# Mutational analysis of a nanobody against a molybdopterin synthase sulfur carrier subunit

The target is the molybdopterin synthase sulfur carrier subunit from Pucciniales.

Target sequence: MASDSLVTILLFASARSSVPGEPTSIKLQLPNVTPQSLISVRMVREALEGHARVSGWNTFPDILRRSAFAVDDQMIPIDQEAHAKVELENVLAVIPPVSGG

Starting nanobody, numbered sequentially along the chain: QVQLVESGGGLVQPGGSLRLSCAASGFTESNYVAGWFRQDPGKEREFVAALSWATGTTAYADSVKGRFTISRDNAKNTLYLQMNNPKPEDTAVYYCARTLLGKEKNIWELFLYWGQGTQVTVSS

In silico complex, binder last:
């Protein structure tokens, strides 16, 4: 069901393969979202990292640290992530660096 | 209905100690990850520590490892952050959070709930 409470986080390449089950996306549910509940790309990055570390995802935290985020197809510079708001119906993407091999 | 309420913040001297609490209500799940984040004025919110409620597995940011301890009281549905040997750099508003990452019909879902924050000030 389409949800007004959802943000889609697409996982690409090694970001996808480093999550158990290799999902193409993670749905971010923001049950207490209000105009005052300012959620930033940085907060999403840190929530994913924290959860992955305690869930025993051995590779994903390192991949995430080196990955960029995009919001609705616009790449977000890492120094702007704290100011990049995440709103319902946005599509985020975790884009790891391309490496040889 | 779902609430996270932080308490225990205040002024602390370097080298002292302080314990933060986060009481939760309205949660019926036991497979969530609970954590602490902090934010200086004008800066981004950063990860401090996390704990798996089901397994007790913990994780810490490098900047607090060895000084802060995350723990829980399952009966009181309360998360704690014991802050030993705090430094002026630890001054921030501390937020507790609860996340639930589950797989339903082959779709991963991350639920993210935040508290209102409690101020910790480490005097210099």

All structures and binding effects come from computer modelling, not from measurement.

## The CDR3 contact surface

Trial 1 introduces L101S, and the variant seems in the model to bind less strongly than the baseline, the starting design. The binder's Leu101, in CDR3, packs against target His51 and Trp57. Serine is probably too small and polar to cover these rings, and the variant has no reliable pose.

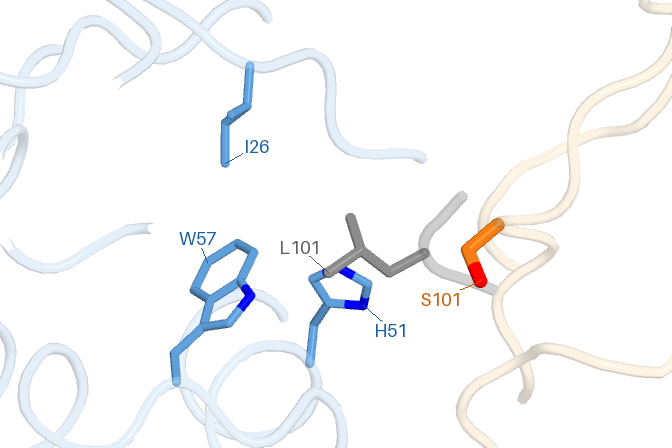
L101S near target Ile26, His51 and Trp57, with the old side chain gray, the new one orange and target residues blue. Each close-up shows one of several predicted models, with close polar atoms joined by dashes; some don't hold up in repeat predictions, and the text doesn't count them.

With L101F and L110P in trial 2, the binder may well bind less avidly, according to the prediction. The backbone of the binder's Leu110 hydrogen-bonds to target Lys27 and Gln29, as in a β-sheet. Proline lacks an amide hydrogen and could disrupt this pairing, but the placement is uncertain and the mutations' effects cannot be separated.

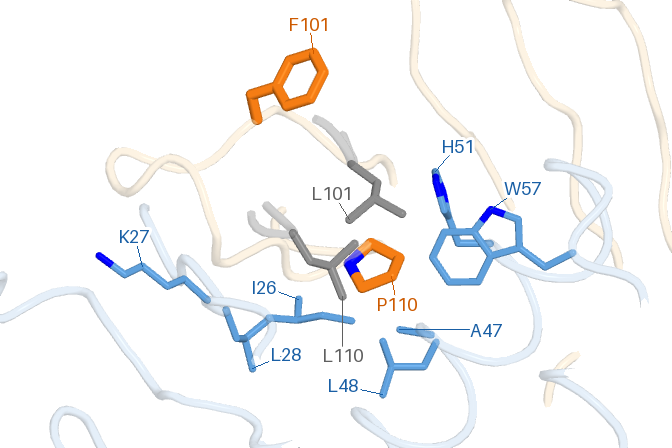
L110P and L101F, overlaid on the earlier pose, near target Lys27, Leu28 and His51.

In trial 3, binding with L110G is predicted to worsen. The binder's Leu110 also packs against target Leu28 and Leu48. Glycine removes that hydrophobic side chain and loosens the backbone, either of which could explain why no clear binding mode emerges.

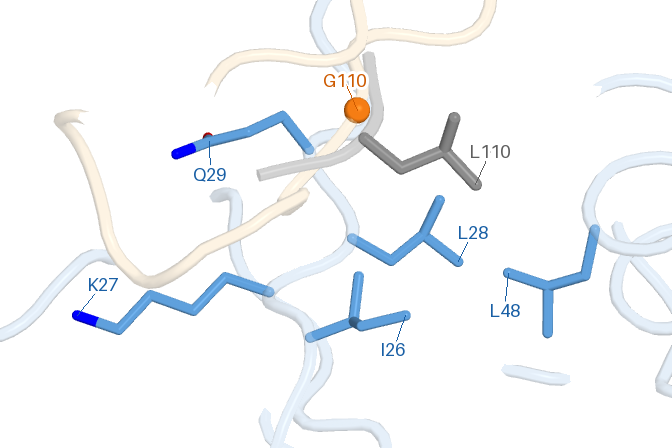
L110G, overlaid on the earlier pose, near target Leu28 and Leu48.

Trial 4 pairs T57Q with L101N, which together weaken modelled binding. The binder's Thr57, in CDR2, rests on target Val54, while Leu101 covers target His51 and Trp57. Polar amides may suit these packing sites poorly, although no dependable structure is available to show it.

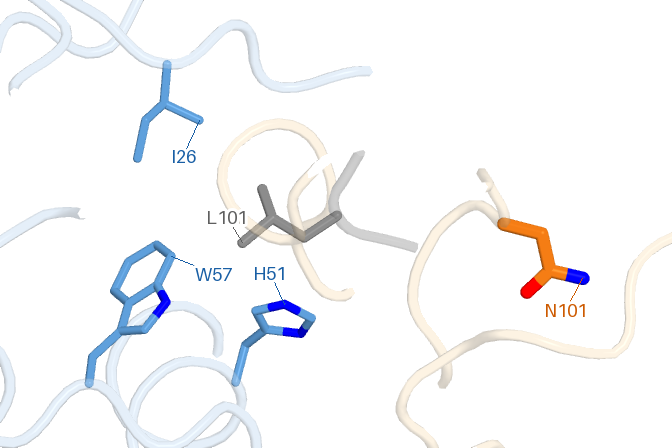
L101N, overlaid on the earlier pose, near target His51 and Trp57.

One would expect the T99N variant of trial 5 to bind more weakly than the baseline. The binder's Thr99, in CDR3, only grazes target His51, and the variant cannot be placed with confidence. So light a contact does not explain the loss.

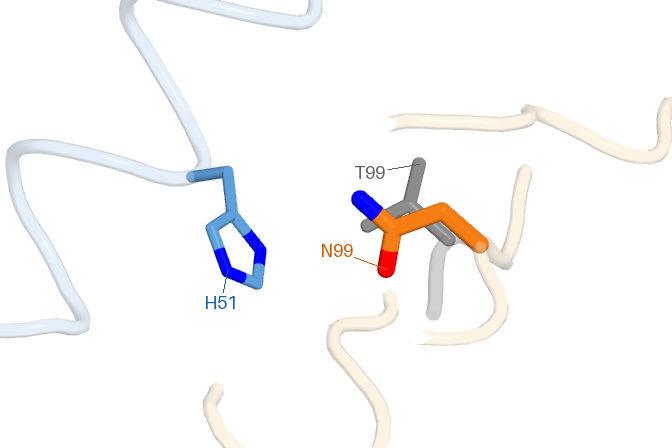
T99N, overlaid on the earlier pose, beside target His51.

With Y113Q in trial 6, the binder is expected to bind less tightly. Its Tyr113, at the end of CDR3, packs against target Pro31. Aromatic rings make good partners for proline, and flexible glutamine probably cannot offer the same flat surface. The variant's pose is unresolved.

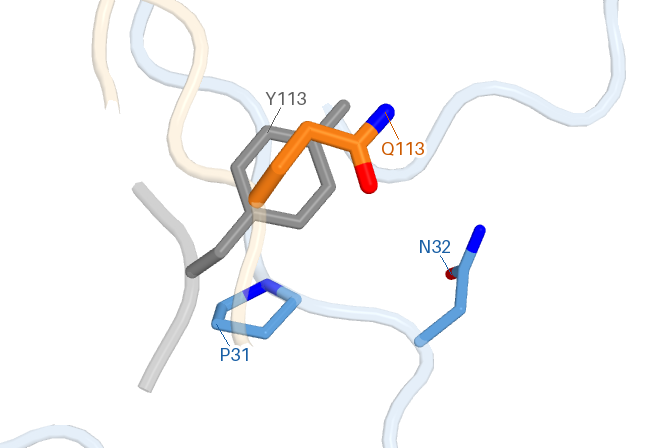
Y113Q near target Pro31 and Asn32.

Trial 7 combines W108D and F111Y, and the variant seems to bind about as strongly as the baseline in the model. The binder's Trp108 packs against target Pro20, Pro23, Ile26 and Trp57 and hydrogen-bonds to the backbone at Pro20 and Lys27. Asp108 instead pairs its backbone with target Thr24, and the ring at binder position 111 moves from target Gln29 to Leu6 and Lys27. Because the pose differs, this does not show that tryptophan is dispensable in the original arrangement. The baseline is retained.

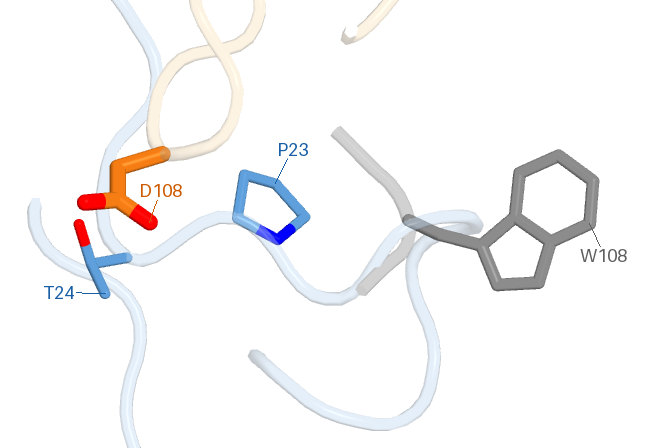
W108D near target Pro23 and Thr24, with the old binder overlaid on the new pose.

With L110Y and L112A in trial 8, the modelled binder may well hold the target less avidly. Both binder leucines pair with the backbone of the target strand at Gln29. Tyrosine may be too bulky beside target Leu28 and Leu48, and alanine favors strands less than leucine does. With no trustworthy pose, neither explanation is established.

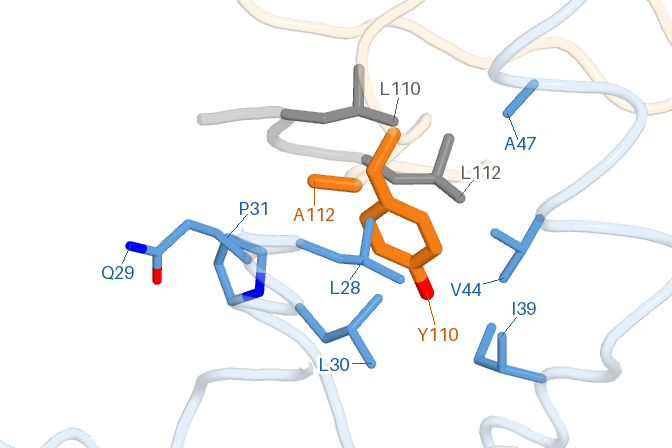
L110Y and L112A, overlaid on the earlier pose, near target Leu28, Gln29 and Leu30.

In trial 9, predicted binding with L101S and F111I holds. The binder's Ser101 only brushes target His51, whereas Ile111 keeps the contact with target Gln29 and adds Pro31. Binder Asn106 also gains hydrogen bonds to target Thr24. Since L101S alone is unfavorable, the strand-favoring isoleucine appears to compensate. The starting design remains the baseline.

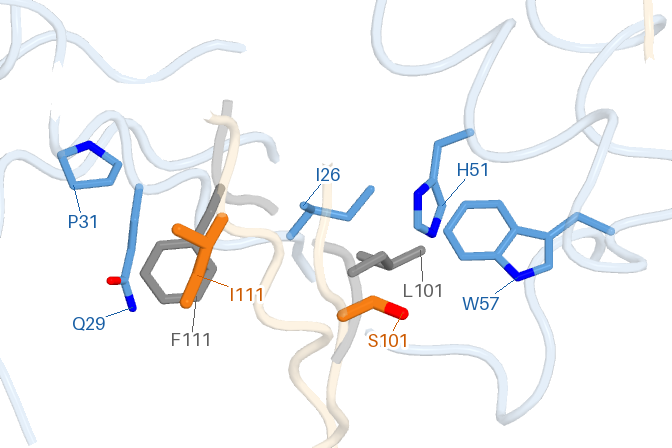
F111I and L101S near target Gln29, Pro31, His51 and Trp57.

## Positions facing the target helix

A50D, in trial 10, is predicted to weaken binding. The binder's Ala50, in CDR2, lies in light contact with Gly50 and Val54 of the target helix. The variant has no settled pose, but a larger, charged side chain probably fits this close, nonpolar spot poorly.

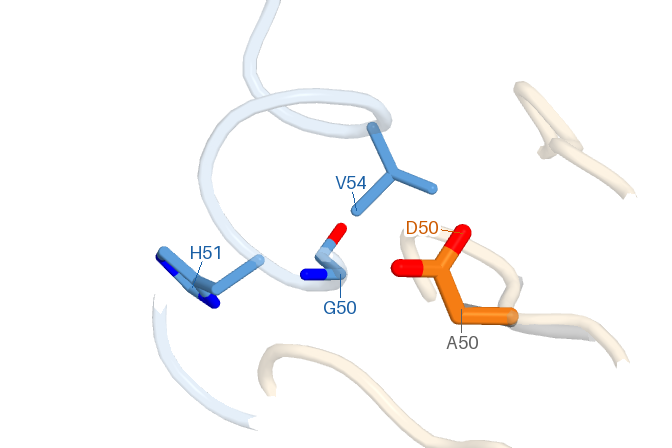
A50D, overlaid on the earlier pose, near target Gly50, His51 and Val54.

One would expect the A50I variant of trial 11 to bind more weakly than the baseline. It also lacks a convincing placement. Because both a charged and a hydrophobic replacement fare worse, limited room against target Gly50 and Val54 is the simplest inference.

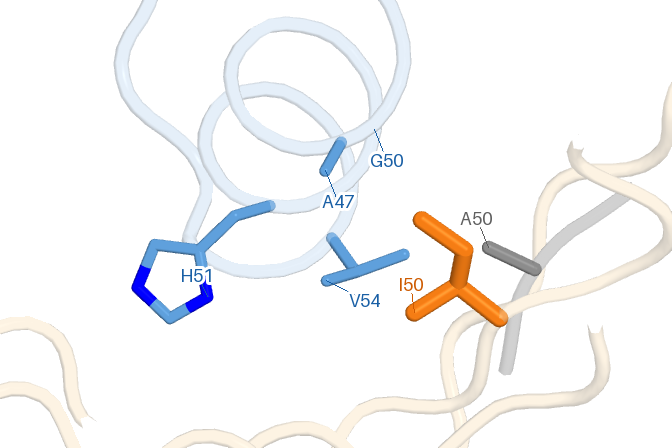
A50I near target Ala47, Gly50 and Val54.

With T99S and L101Y in trial 12, the binder is expected to bind less tightly. Both positions face target His51. Serine removes a methyl group, while tyrosine puts a large polar ring where leucine meets target Trp57. The fit may suffer from either mutation, and the geometry remains uncertain.

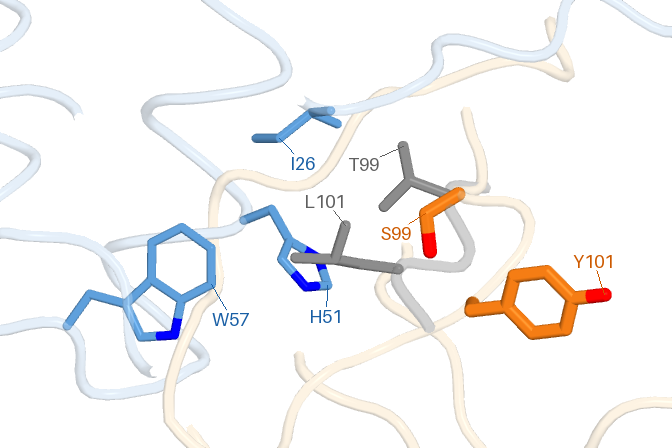
L101Y and T99S, overlaid on the earlier pose, near target His51 and Trp57.

Trial 13 combines A97M and F111I, and the variant seems in the model to bind more strongly than the baseline. The binder's Ala97, at the base of CDR3, has no steady contact, whereas the longer methionine just reaches target Ala47. Ile111 packs on target Gln29, as phenylalanine does. In the framework, binder Arg45 shifts from target Met43 to Glu46, Phe47 gains target Arg53, and Glu44 loses its salt bridge to target Arg42. Neither mutation can be credited alone, and both enter the baseline.

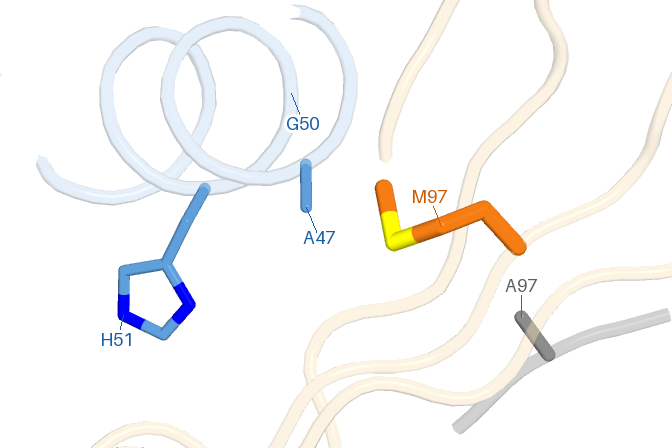
A97M near target Ala47, Gly50 and His51.

With V33D in trial 14, the binder may well bind far more avidly, the model suggests. Its Val33, in CDR1, packs on target His51 and Val54, and aspartate keeps the Val54 contact. The pose shifts, bringing binder Phe37 and Met97 onto target Val54 and Asn106 onto target Thr24. Some packing is lost, including that of binder Leu101 on target Trp57. Asp33 gains no salt bridge, so the benefit plausibly comes from reseating the binder on the helix. V33D joins the baseline.

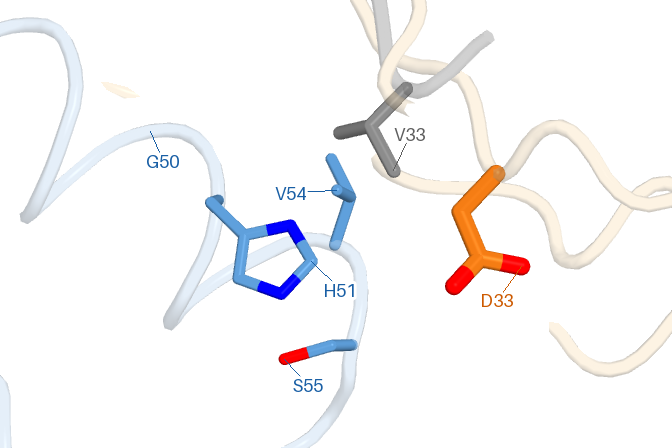
V33D near target His51, Val54 and Ser55.

In trial 15, modelled binding with G35Q worsens sharply. The binder's Gly35, in CDR1, lies just within reach of target Val54. Glutamine hydrogen-bonds to the backbone of target Glu46, but the pose shifts: binder Phe37 loses target Gly50 and Val54, and binder Ala50 also leaves Val54. The added side chain probably occupies space needed for close packing, a cost that new hydrogen bonds do not repay.

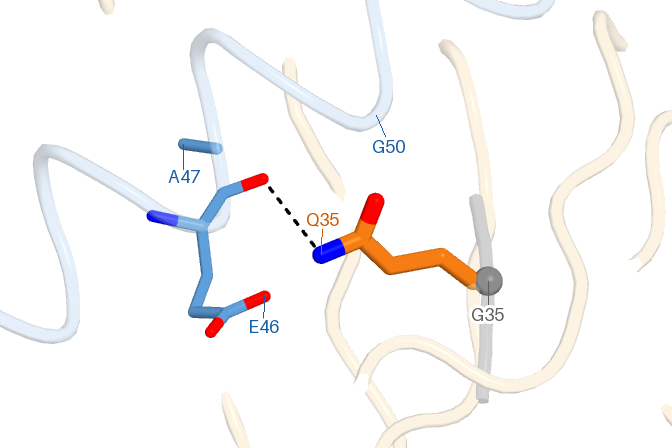
G35Q near target Glu46, Ala47 and Gly50, with the old binder overlaid on the new pose.

D33L, in trial 16, greatly weakens predicted binding. Leucine gives up the contact with target Val54 and only skims Ala47, Gly50 and His51. As the pose moves, binder Phe37 loses target Gly50 and Val54, and Phe47 loses target Arg53, despite some new CDR3 packing. Aspartate outperforms both valine and leucine, suggesting that a short polar side chain seats the binder better than a hydrophobic one.

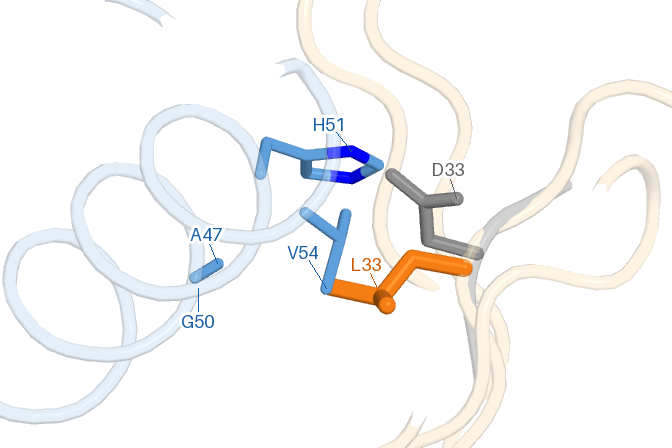
D33L near target Gly50, His51 and Val54, with the old binder overlaid on the new pose.

## The strand pairing and nearby loops

One would expect the L112V variant of trial 17 to bind more tightly than the baseline. The binder's Leu112 now packs on target Leu30 and Ala47 and pairs with the Gln29 backbone. Valine preserves these contacts and adds target Leu28, although binder Trp114 loses a hydrogen bond to target Asn32. Its compact, β-branched shape probably suits both the strand and this hydrophobic patch. L112V is carried forward.

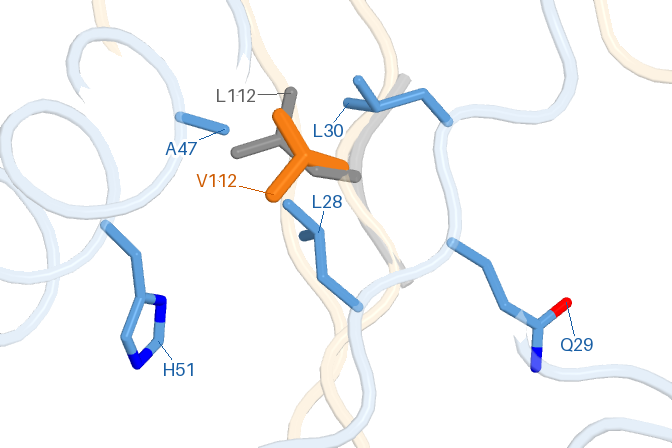
L112V near target Leu28, Gln29, Leu30 and Ala47.

With S52D and L101F in trial 18, the binder is expected to bind much less tightly. Its Ser52, in CDR2, lightly touches target Val54, whereas aspartate makes no steady contact. Phe101 packs on target His51 as leucine does, and binder Asp33 exchanges packing on target Ser55 for a hydrogen bond. These modest changes do not explain so large a loss, and neither mutation is tested alone.

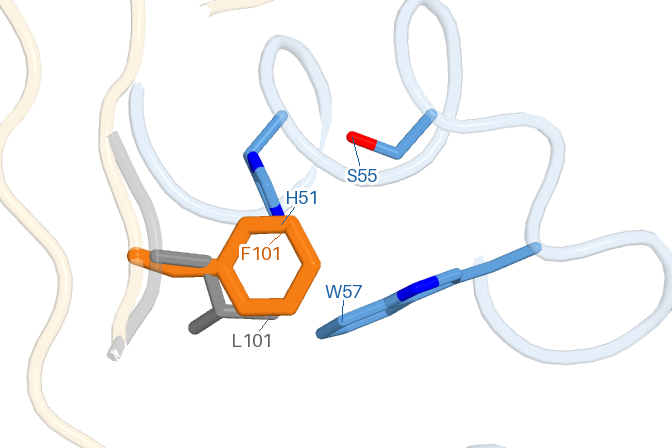
L101F near target His51, Ser55 and Trp57.

The I107L variant of trial 19 seems in the model to bind about as strongly as the baseline. Leucine keeps this CDR3 position packed on target Lys27 and adds Ser25. In the framework, binder Glu44 gains a salt bridge to target Arg65 while Arg45 loses one to target Glu46. Either aliphatic side chain appears adequate, and Ile107 is retained.

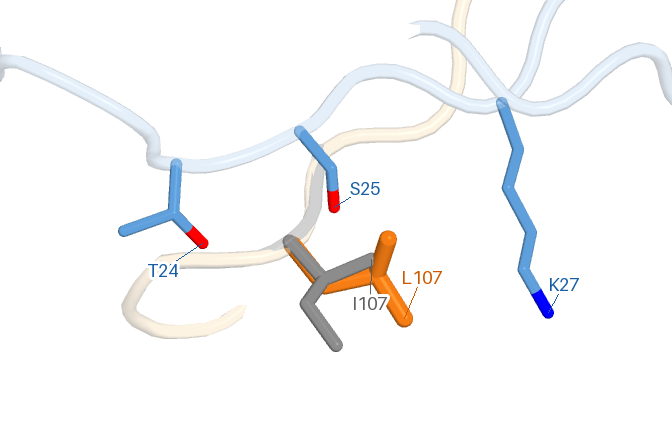
I107L near target Thr24, Ser25 and Lys27.

## The complete interface

The best design is that of trial 17, carrying V33D, A97M, F111I and L112V. It has a confidently modelled interface and is predicted to bind far more strongly than the starting nanobody.

Final sequence: QVQLVESGGGLVQPGGSLRLSCAASGFTESNYDAGWFRQDPGKEREFVAALSWATGTTAYADSVKGRFTISRDNAKNTLYLQMNNPKPEDTAVYYCMRTLLGKEKNIWELIVYWGQGTQVTVSS

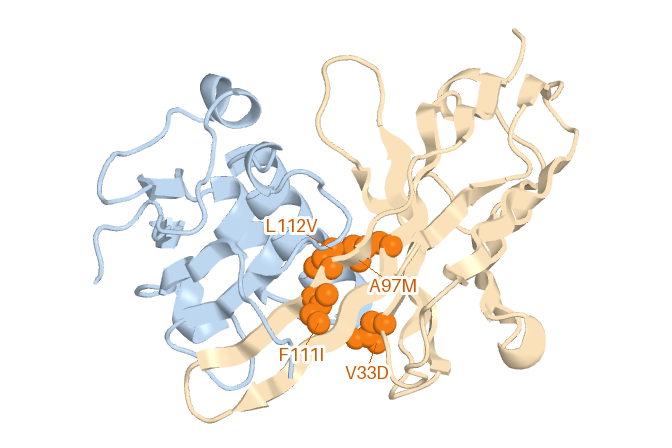
The final complex, with the target pale blue, the binder pale orange and side chains that differ from the start as orange spheres.

The predictions favor a CDR3 that pairs its backbone with the target from Thr24 to Gln29, through binder Asn106, Trp108, Leu110 and Val112. Leu110 and Val112 supply aliphatic packing around target Leu28, and Trp108 covers target Pro23 and Trp57. Tyr113 and Ile111 meet target Pro31, while position 107 accepts isoleucine or leucine.

On the target helix, the predictions favor close hydrophobic packing of binder Phe37 and Met97 against Gly50 and Val54, with room left by the small Gly35 and Ala50. Aspartate is preferred at binder position 33, and Thr99 and Leu101 cover target His51. Framework Arg45 forms a salt bridge with target Glu46, and Phe47 packs on target Arg53.

The predictions disfavor added bulk at binder positions 35 and 50, valine or leucine at 33, and polar replacements such as Asn99, Ser101 and Gln113. They also argue against glycine at 110 and, less certainly, proline there, both of which are likely to unsettle the strand pairing.